# Designing a minibinder against a thioredoxin domain-containing protein

The target was a thioredoxin domain-containing protein from Alphaproteobacteria.

Target sequence: MKKEILLSLALMLATFTPANAQDAGIPTAEREKIERVITEYIIANPELVEAALIELNRRRTVAKMLPTIDVYRSYLERDPKAGVMGNPDGDVTLVEFFDYRCGYCKRHFSEVRKLVEDDGNIRWVLRHYPVLDRQDEPPVSRLAARAGEAAVLQGKFSEFHVALMTSRGALSEQRIYDLASSVGLNVKTLKADMSTKILEKRIVNSLAVGQDIGFTGTPGYIIGEDVVLGAAGLDRMKEAVKRARAATKEVSR

Starting minibinder sequence: MTRLEKFLEKLEEKLGDKYKIEYKLSGDGKRIRVIAYTKDSNKYAELTLEEDDDDDVFLKNGIQSKEEYDEEDIKIKKDLFELALEFVEE

Predicted starting complex, target first:
Amino acid sequence: MKKEILLSLALMLATFTPANAQDAGIPTAEREKIERVITEYIIANPELVEAALIELNRRRTVAKMLPTIDVYRSYLERDPKAGVMGNPDGDVTLVEFFDYRCGYCKRHFSEVRKLVEDDGNIRWVLRHYPVLDRQDEPPVSRLAARAGEAAVLQGKFSEFHVALMTSRGALSEQRIYDLASSVGLNVKTLKADMSTKILEKRIVNSLAVGQDIGFTGTPGYIIGEDVVLGAAGLDRMKEAVKRARAATKEVSR
Amino acid sequence: MTRLEKFLEKLEEKLGDKYKIEYKLSGDGKRIRVIAYTKDSNKYAELTLEEDDDDDVFLKNGIQSKEEYDEEDIKIKKDLFELALEFVEE
């Protein structure tokens, strides 16, 4: 009974693309029975309404972010100076805004890396968003972000990023340099590059862009026309990748 | 010629045929606010560049428009951002 009612509703919804008040062929009595079953089902399962409202709010948030993402899309996805992991020539681009002090970014790093590795065709672009520094603390998030940019200049961003994201304990200036050395970065050159205004400008620009888009924390993911904020699980990211890939194949660009 | 005056020259060269450009340079020459308008429809976007004591130029905040979802305003924002980013990160 439930399956037959759901299939009928699905077919009716699938054929009701235009806003046409004339629904073909459903007698009033049958419509009233269907409407009553739907009402009773929703009342019996109120968590469906809560889940639908959460999803509606997510869609509204993403819809507000997308016009601004489109302004910055070339910079977000194709900046030749950005740190890139996965497949640089991948048919889907996954943009991640992150902070090296973000515990959630670090806890989810292995899952995201596995998703990217298992797929094999994802361009993973890492955008710095060092927002966790406090005024009464050393600015370690900013420092780590500059070190990450400097690692790009030595061709070792991927290794350094992995080292930072998988490291344990509080991050410090000395810890940053120790991790850089462990992956074969030249620390003297790294320090010199980190002190340049050009790397400072890149961090300031990344912060300004992320703020203009509307990210209020880390991590934030942009995958085609999807945005995944913080707590969303791996399944939502996989679905976003599938949608982005499907959209890419529909466009002959 | 200052760095911000060089930016104005580049802006007029690249976008002056496309948009009406208005600007306000600060008295010390270290900050410029630029507004680019469509020529027909009063749509616009704006940016601010700031020069520090070492003559390095920074984008101050993001590129802004009044109507965040308007397609023409978004196009102007994109044109301004691409030019500003190229200039700032030289």

All structures and outcomes described here were computed by structure prediction, not measured, and real binding may differ.

## Glutamates in the binder's loop and second helix

The first round changed the binder's glutamate 68 to arginine. Glu68 lay in a loop and only grazed target Pro67. The variant ranked lower than the starting design, which was kept. The model could not place the new binder reliably, and so faint an original contact did little to explain why.

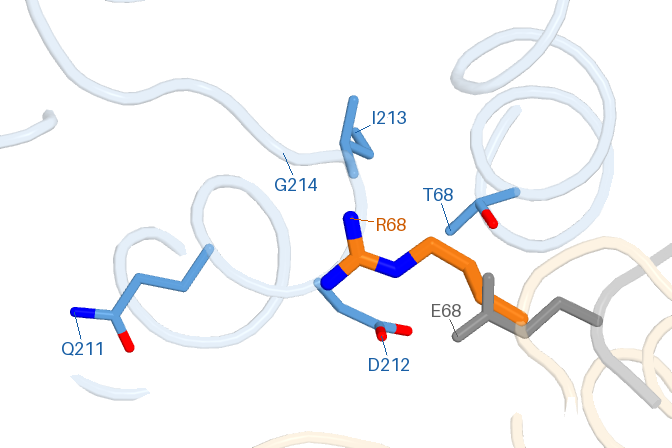
Glutamate 68 to arginine, shown with target Thr68, Gln211, Asp212, Ile213 and Gly214; in the close-ups the old side chain is gray, the new one orange and the target's residues blue. These views use one predicted model apiece and draw its polar contacts as dashes; only those that persist from model to model count as bonds in the text.

Round two mutated glutamate 89 to arginine, near the end of the binder's second helix. The glutamate formed a salt bridge with target Arg202 and a hydrogen bond with Asn205. This mutation was disfavored by the calculation and was dropped. Again no dependable binding arrangement emerged. Reversing the charge would remove the partner of Arg202 and put another positive group beside it, a likely cause of the decline.

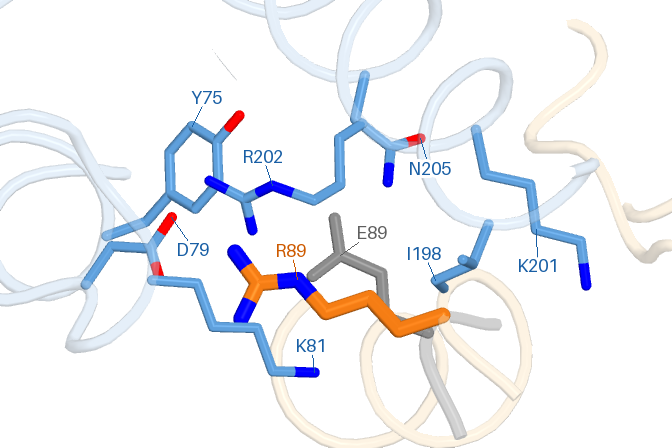
Glutamate 89 to arginine, with the variant laid onto the earlier design's pose, near target Tyr75, Asp79, Lys81, Ile198, Lys201, Arg202 and Asn205.

## The surface around target Val71

Round three combined two binder mutations, isoleucine 63 to valine and lysine 78 to arginine. Ile63, in a loop, made a backbone hydrogen bond to target Tyr72, while Lys78, on the second helix, rested against target Val71. The pair ranked far higher, and the variant became the best design so far.

Arg78 now hydrogen-bonded to the backbone of target Asp70, whereas Val63 kept no consistent contact. Elsewhere, binder Ile74 gained contact with Asp70, and binder Tyr69 lost contact with target Lys64. Arginine's long side chain and multiple hydrogen-bond donors suit a backbone carbonyl, but the gain could not be assigned to either mutation alone.

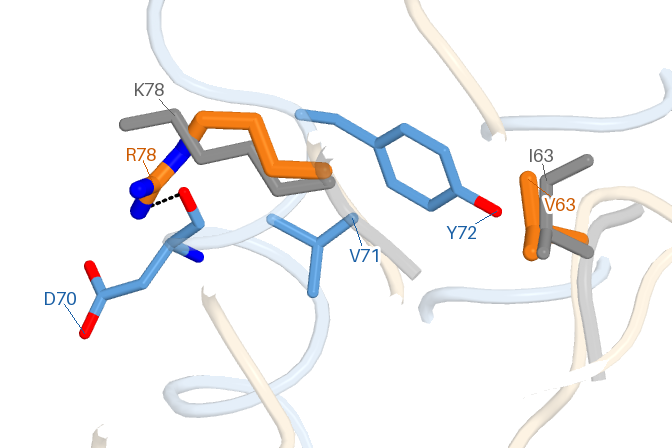
Lysine 78 to arginine and isoleucine 63 to valine, shown with target Asp70, Val71 and Tyr72.

In round four, the binder's lysine 77 was changed to tyrosine. This residue of the second helix lay against target Val71 and formed a salt bridge with Asp212. Predicted affinity decreased sharply, so the lysine stayed. The variant's position on the target was uncertain. Lysine offers a flexible hydrocarbon stem with a charged tip, and a neutral ring probably could not serve both a hydrophobic neighbor and an acidic one.

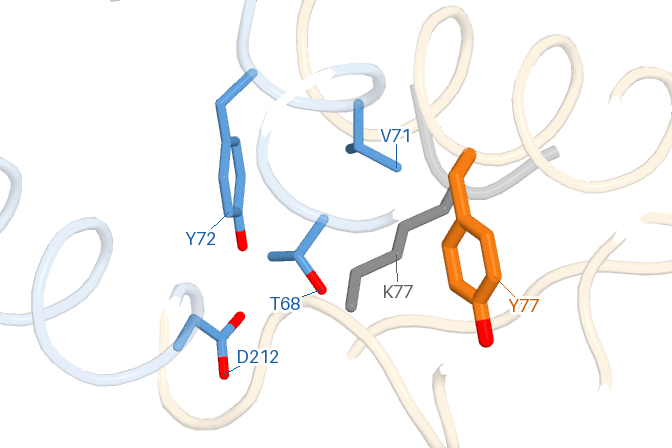
Lysine 77 to tyrosine, shown with target Thr68, Val71, Tyr72 and Asp212.

## The binder's loop and the target helix bearing Asn205

Round five paired serine 65 to aspartate with glutamate 89 to asparagine. The binder's Ser65 was a loop residue without a regular partner on the target. Glu89 by now leaned on target Ile198, besides bonding with Arg202 and Asn205. The variant ranked worse than the best design so far, and neither mutation was kept. Asp65 found no lasting contact, and Asn89 merely brushed Asn205. The lost salt bridge was the likelier cause, in keeping with round two, although an effect of Asp65 could not be excluded.

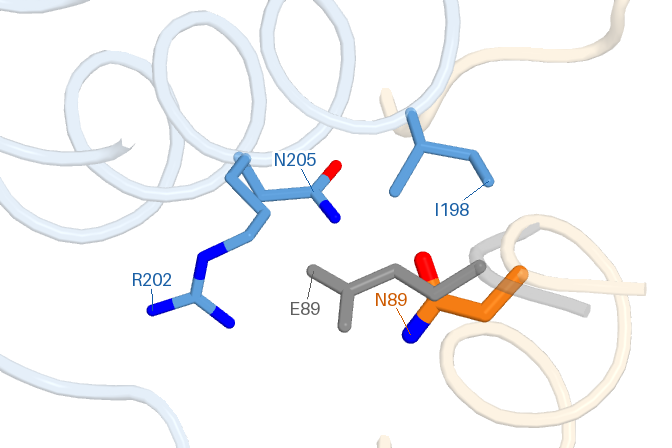
Glutamate 89 to asparagine, shown with target Ile198, Arg202 and Asn205.

The sixth round took the binder's leucine 59 to serine. From the loop, Leu59 made glancing contact with target Val204, Asn205 and Ala208. The mutation was predicted to destabilize the complex and was discarded. Ser59 still skimmed Asn205 and Ala208 but no longer reached Val204, and binder Asp56 lost its salt bridge with target Lys197. Even loosely held, the leucine may have provided useful nonpolar cover for this patch.

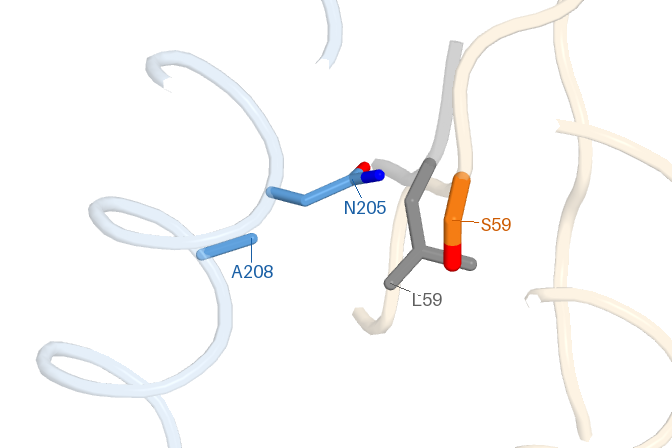
Leucine 59 to serine, shown with target Asn205 and Ala208.

Round seven changed serine 65 to histidine, at the binder loop position that had no persistent contact with the target. The ranking was essentially unchanged, and the serine was retained. His65 also stayed clear of the target, which probably explained why the larger side chain made no difference.

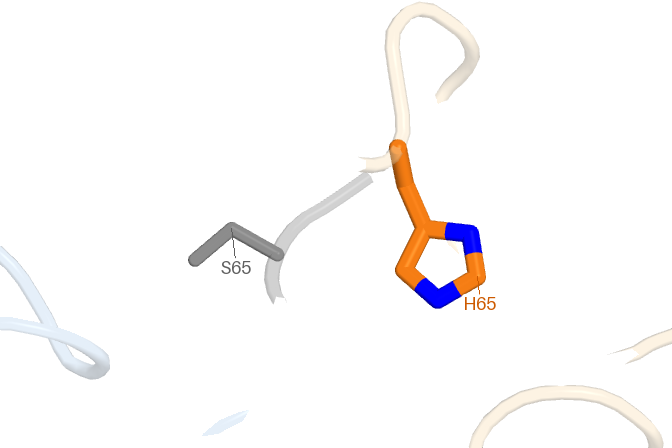
Serine 65 to histidine, with the old binder laid onto the new pose and no target residue close enough to be drawn.

In round eight, the binder's tyrosine 69 was mutated to valine. Tyr69 sat in the loop, against target Pro67. The calculation neither favored nor disfavored the variant, and it was not adopted. Val69 preserved the contact with Pro67, suggesting that the proline needed a nonpolar neighbor but not an aromatic one.

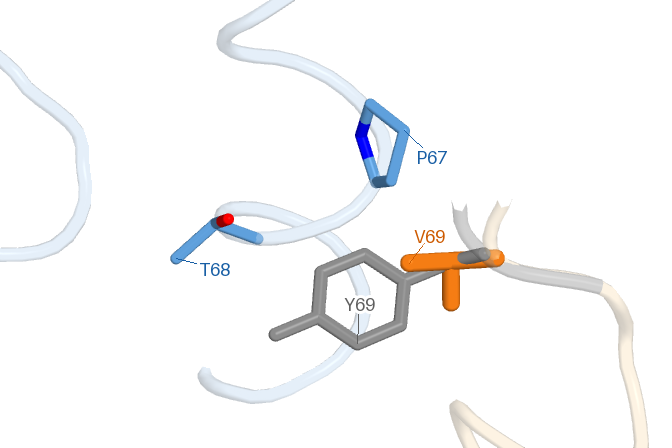
Tyrosine 69 to valine, shown with target Pro67 and Thr68.

Round nine changed asparagine 61 to glutamine. This binder loop residue lay just within reach of target Ala208 and Asp212. Predicted affinity increased, and Gln61 was carried forward in the best design so far. The glutamine, the same amide on a slightly longer stem, only brushed Ala208. The contacts did not account for the improvement.

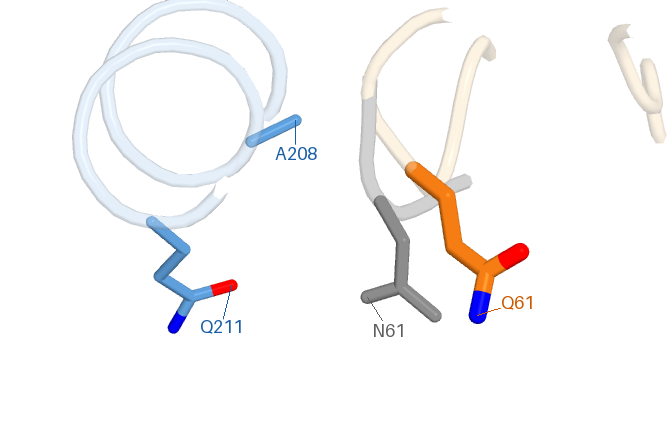
Asparagine 61 to glutamine, shown with target Ala208 and Gln211.

## The binder's second helix

Round ten mutated the binder's arginine 78 to valine. The arginine hydrogen-bonded to the backbone of target Asp70 and lay against Val71. The variant ranked far lower, so Arg78 remained. Val78 still met Val71, but the hydrogen bond was gone. Binder Ile74 also lost contact with target Pro67 and Val71, and binder Lys77 lost its salt bridge with Asp212. A long, polar-tipped side chain therefore seemed to help seat this whole stretch of helix, and valine's poor helix-forming tendency may have added to the loss.

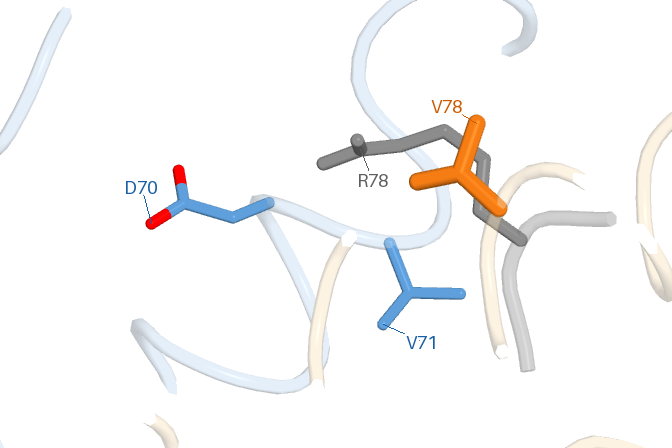
Arginine 78 to valine, shown with target Asp70 and Val71.

The eleventh round made two mutations in the same helix, glutamate 82 to lysine and valine 88 to arginine. Glu82 had only marginal contact with target Ser74. Val88 sat against target Lys201 and made a backbone hydrogen bond with it. Together the mutations were strongly disfavored by the calculation, and both were abandoned. No trustworthy complex was obtained. Both added positive charge, and Arg88 may have been repelled by target Lys201 and Arg202, but their separate effects were unknown.

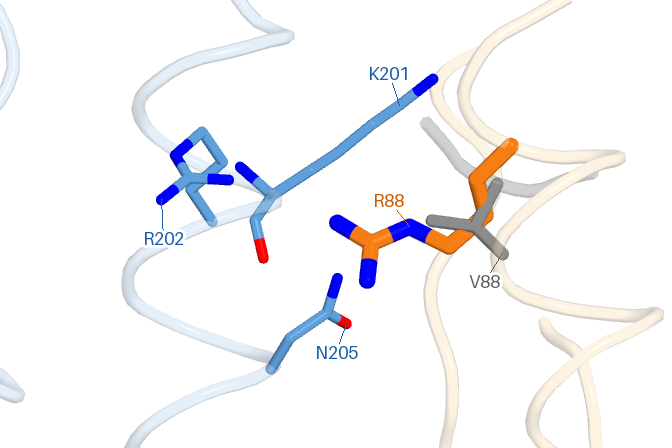
Valine 88 to arginine, with the variant laid onto the earlier design's pose, near target Lys201, Arg202 and Asn205.

In round twelve, the binder's phenylalanine 81 was changed to leucine. Its ring nestled against target Tyr72, Tyr75 and Val209. The mutation was predicted to destabilize the complex severely and was not kept. The model no longer settled on a convincing placement. Because leucine is also hydrophobic, the site probably depended on the size and flat shape of the ring beside the target's tyrosines.

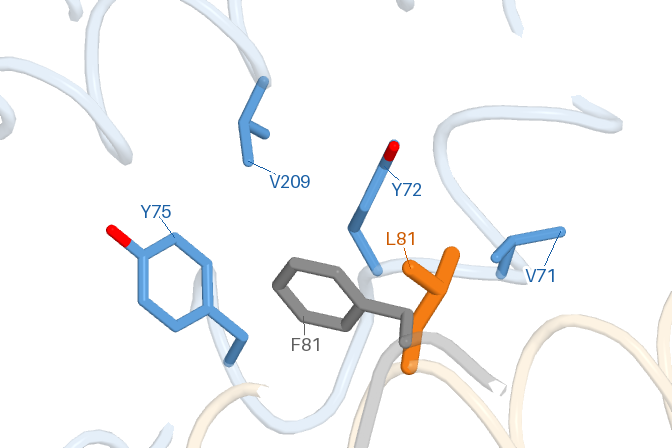
Phenylalanine 81 to leucine, shown with target Val71, Tyr72, Tyr75 and Val209.

## Contacts along both target helices

Round thirteen mutated the binder's tyrosine 69 to leucine. At this stage the loop tyrosine lay against target Pro67 and Thr68 and hydrogen-bonded to the latter. The variant ranked far better and took over as the best design so far. Leu69 touched only Pro67, so the hydrogen bond had evidently been dispensable. Leucine may have fitted the proline better than the bulky tyrosine or the shorter valine. The contacts alone did not explain so large a gain, however, and valine had been tried before Gln61 was introduced.

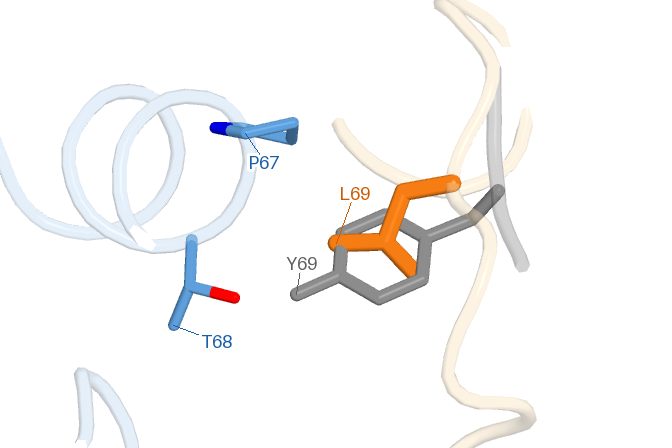
Tyrosine 69 to leucine, shown with target Pro67 and Thr68.

Round fourteen changed the binder's valine 88 to isoleucine, at the helix position that rested on target Lys201 and bonded to it through the backbone. Predicted affinity stayed about level, and the valine was kept. Ile88 reproduced both interactions, while binder Asp56 gained a salt bridge with target Lys197. Either branched nonpolar side chain apparently sufficed against the lysine's stem.

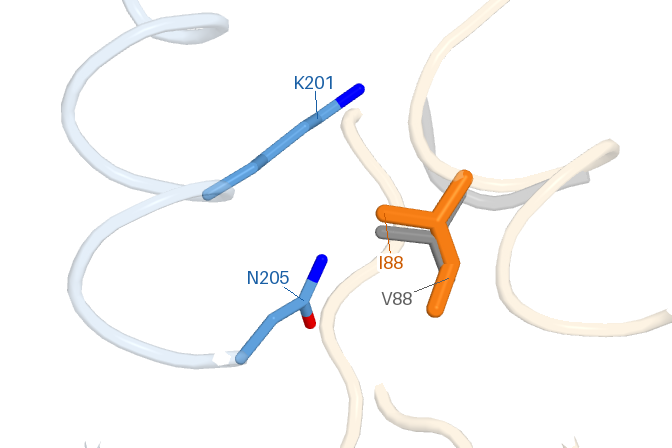
Valine 88 to isoleucine, shown with target Lys201 and Asn205.

In round fifteen, the mutation was lysine 77 to asparagine. The binder's lysine still lay on target Val71 and paired with Asp212. The variant ranked far worse and was set aside. Asn77 kept the Val71 contact but lacked the salt bridge. Binder Val63 gained contact with target Tyr72 and a backbone hydrogen bond to Asp212, without making up the loss. Since tyrosine had also fared badly here, the positive charge was probably what mattered.

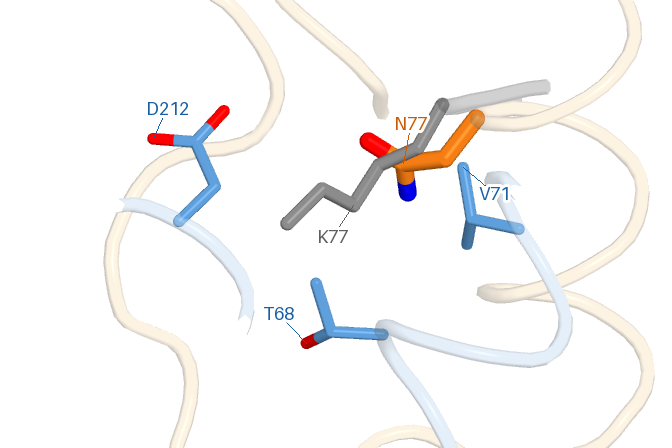
Lysine 77 to asparagine, shown with target Thr68, Val71 and Asp212.

Round sixteen mutated leucine 59 to histidine, in the binder loop where the leucine lightly touched target Val204, Asn205 and Ala208. Predicted affinity decreased steeply, and Leu59 was retained. His59 formed a hydrogen bond to Asn205, and binder Asp56 gained its salt bridge with target Lys197, but the light contacts with Val204 and Ala208 disappeared. As with serine, a polar side chain seemed a poor substitute on this partly nonpolar patch.

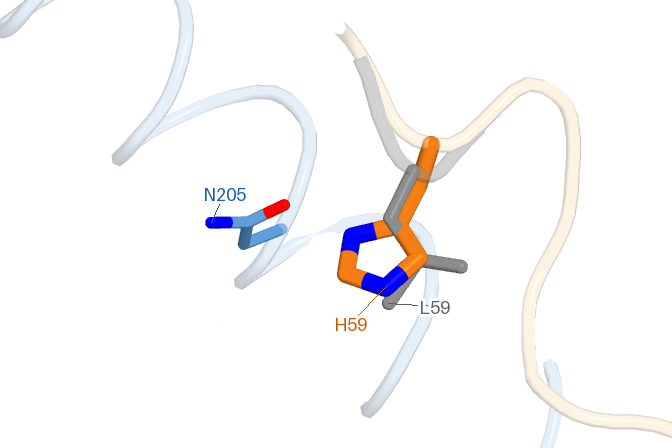
Leucine 59 to histidine, shown with target Asn205.

## What the target wants from a binder

The best design overall came from round thirteen. It carried asparagine 61 to glutamine, isoleucine 63 to valine, tyrosine 69 to leucine and lysine 78 to arginine. It ranked far higher than the starting design, and its interface was predicted with confidence.

Final minibinder sequence: MTRLEKFLEKLEEKLGDKYKIEYKLSGDGKRIRVIAYTKDSNKYAELTLEEDDDDDVFLKQGVQSKEELDEEDIKIKRDLFELALEFVEE

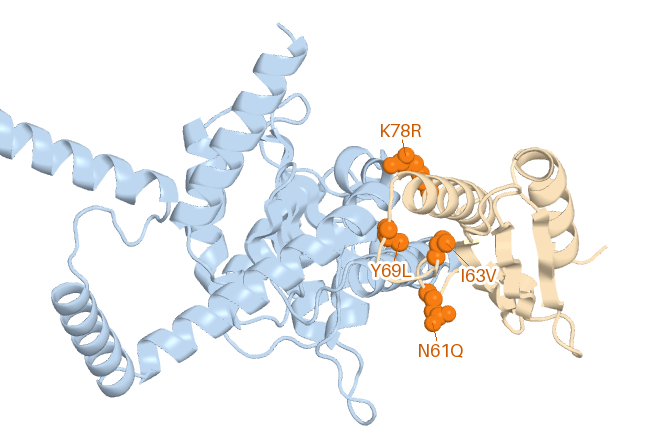
The whole final complex, with the target pale blue, the binder pale orange and the side chains that differ from the start as orange spheres.

The predictions favored a binder whose second helix laid nonpolar side chains across two target helices. At the center they called for an aromatic ring, Phe81, against target Tyr72, Tyr75 and Val209. Binder Ile74 covered target Pro67, Asp70 and Val71, and binder Leu85 met Tyr75 and Asn205, though neither was varied. In the binder's loop, leucine was preferred at position 69, beside target Pro67, and at position 59, near Val204 and Ala208. Glutamine was favored at position 61 for unclear reasons, and Val63 made a backbone hydrogen bond to target Tyr72 in the final model.

Around this core, the predictions favored long charged side chains: Lys77 for target Asp212, Arg78 for the Asp70 backbone, and Glu89 for Arg202 and Asn205. Valine or isoleucine served at binder position 88, against target Lys201. On the binder's strands and the loop between them, the untested Asp52, Asp54 and Asp56 paired with target Lys197 or Lys201, and Phe58 lay on Glu200, Lys201 and Val204.

The calculations argued against shrinking the central ring, removing the charges at binder positions 77, 78 and 89, bringing positive charge toward target Lys201 and Arg202, or placing arginine at binder position 68. They also disfavored giving up the loop's nonpolar contact at position 59, even in exchange for a hydrogen bond.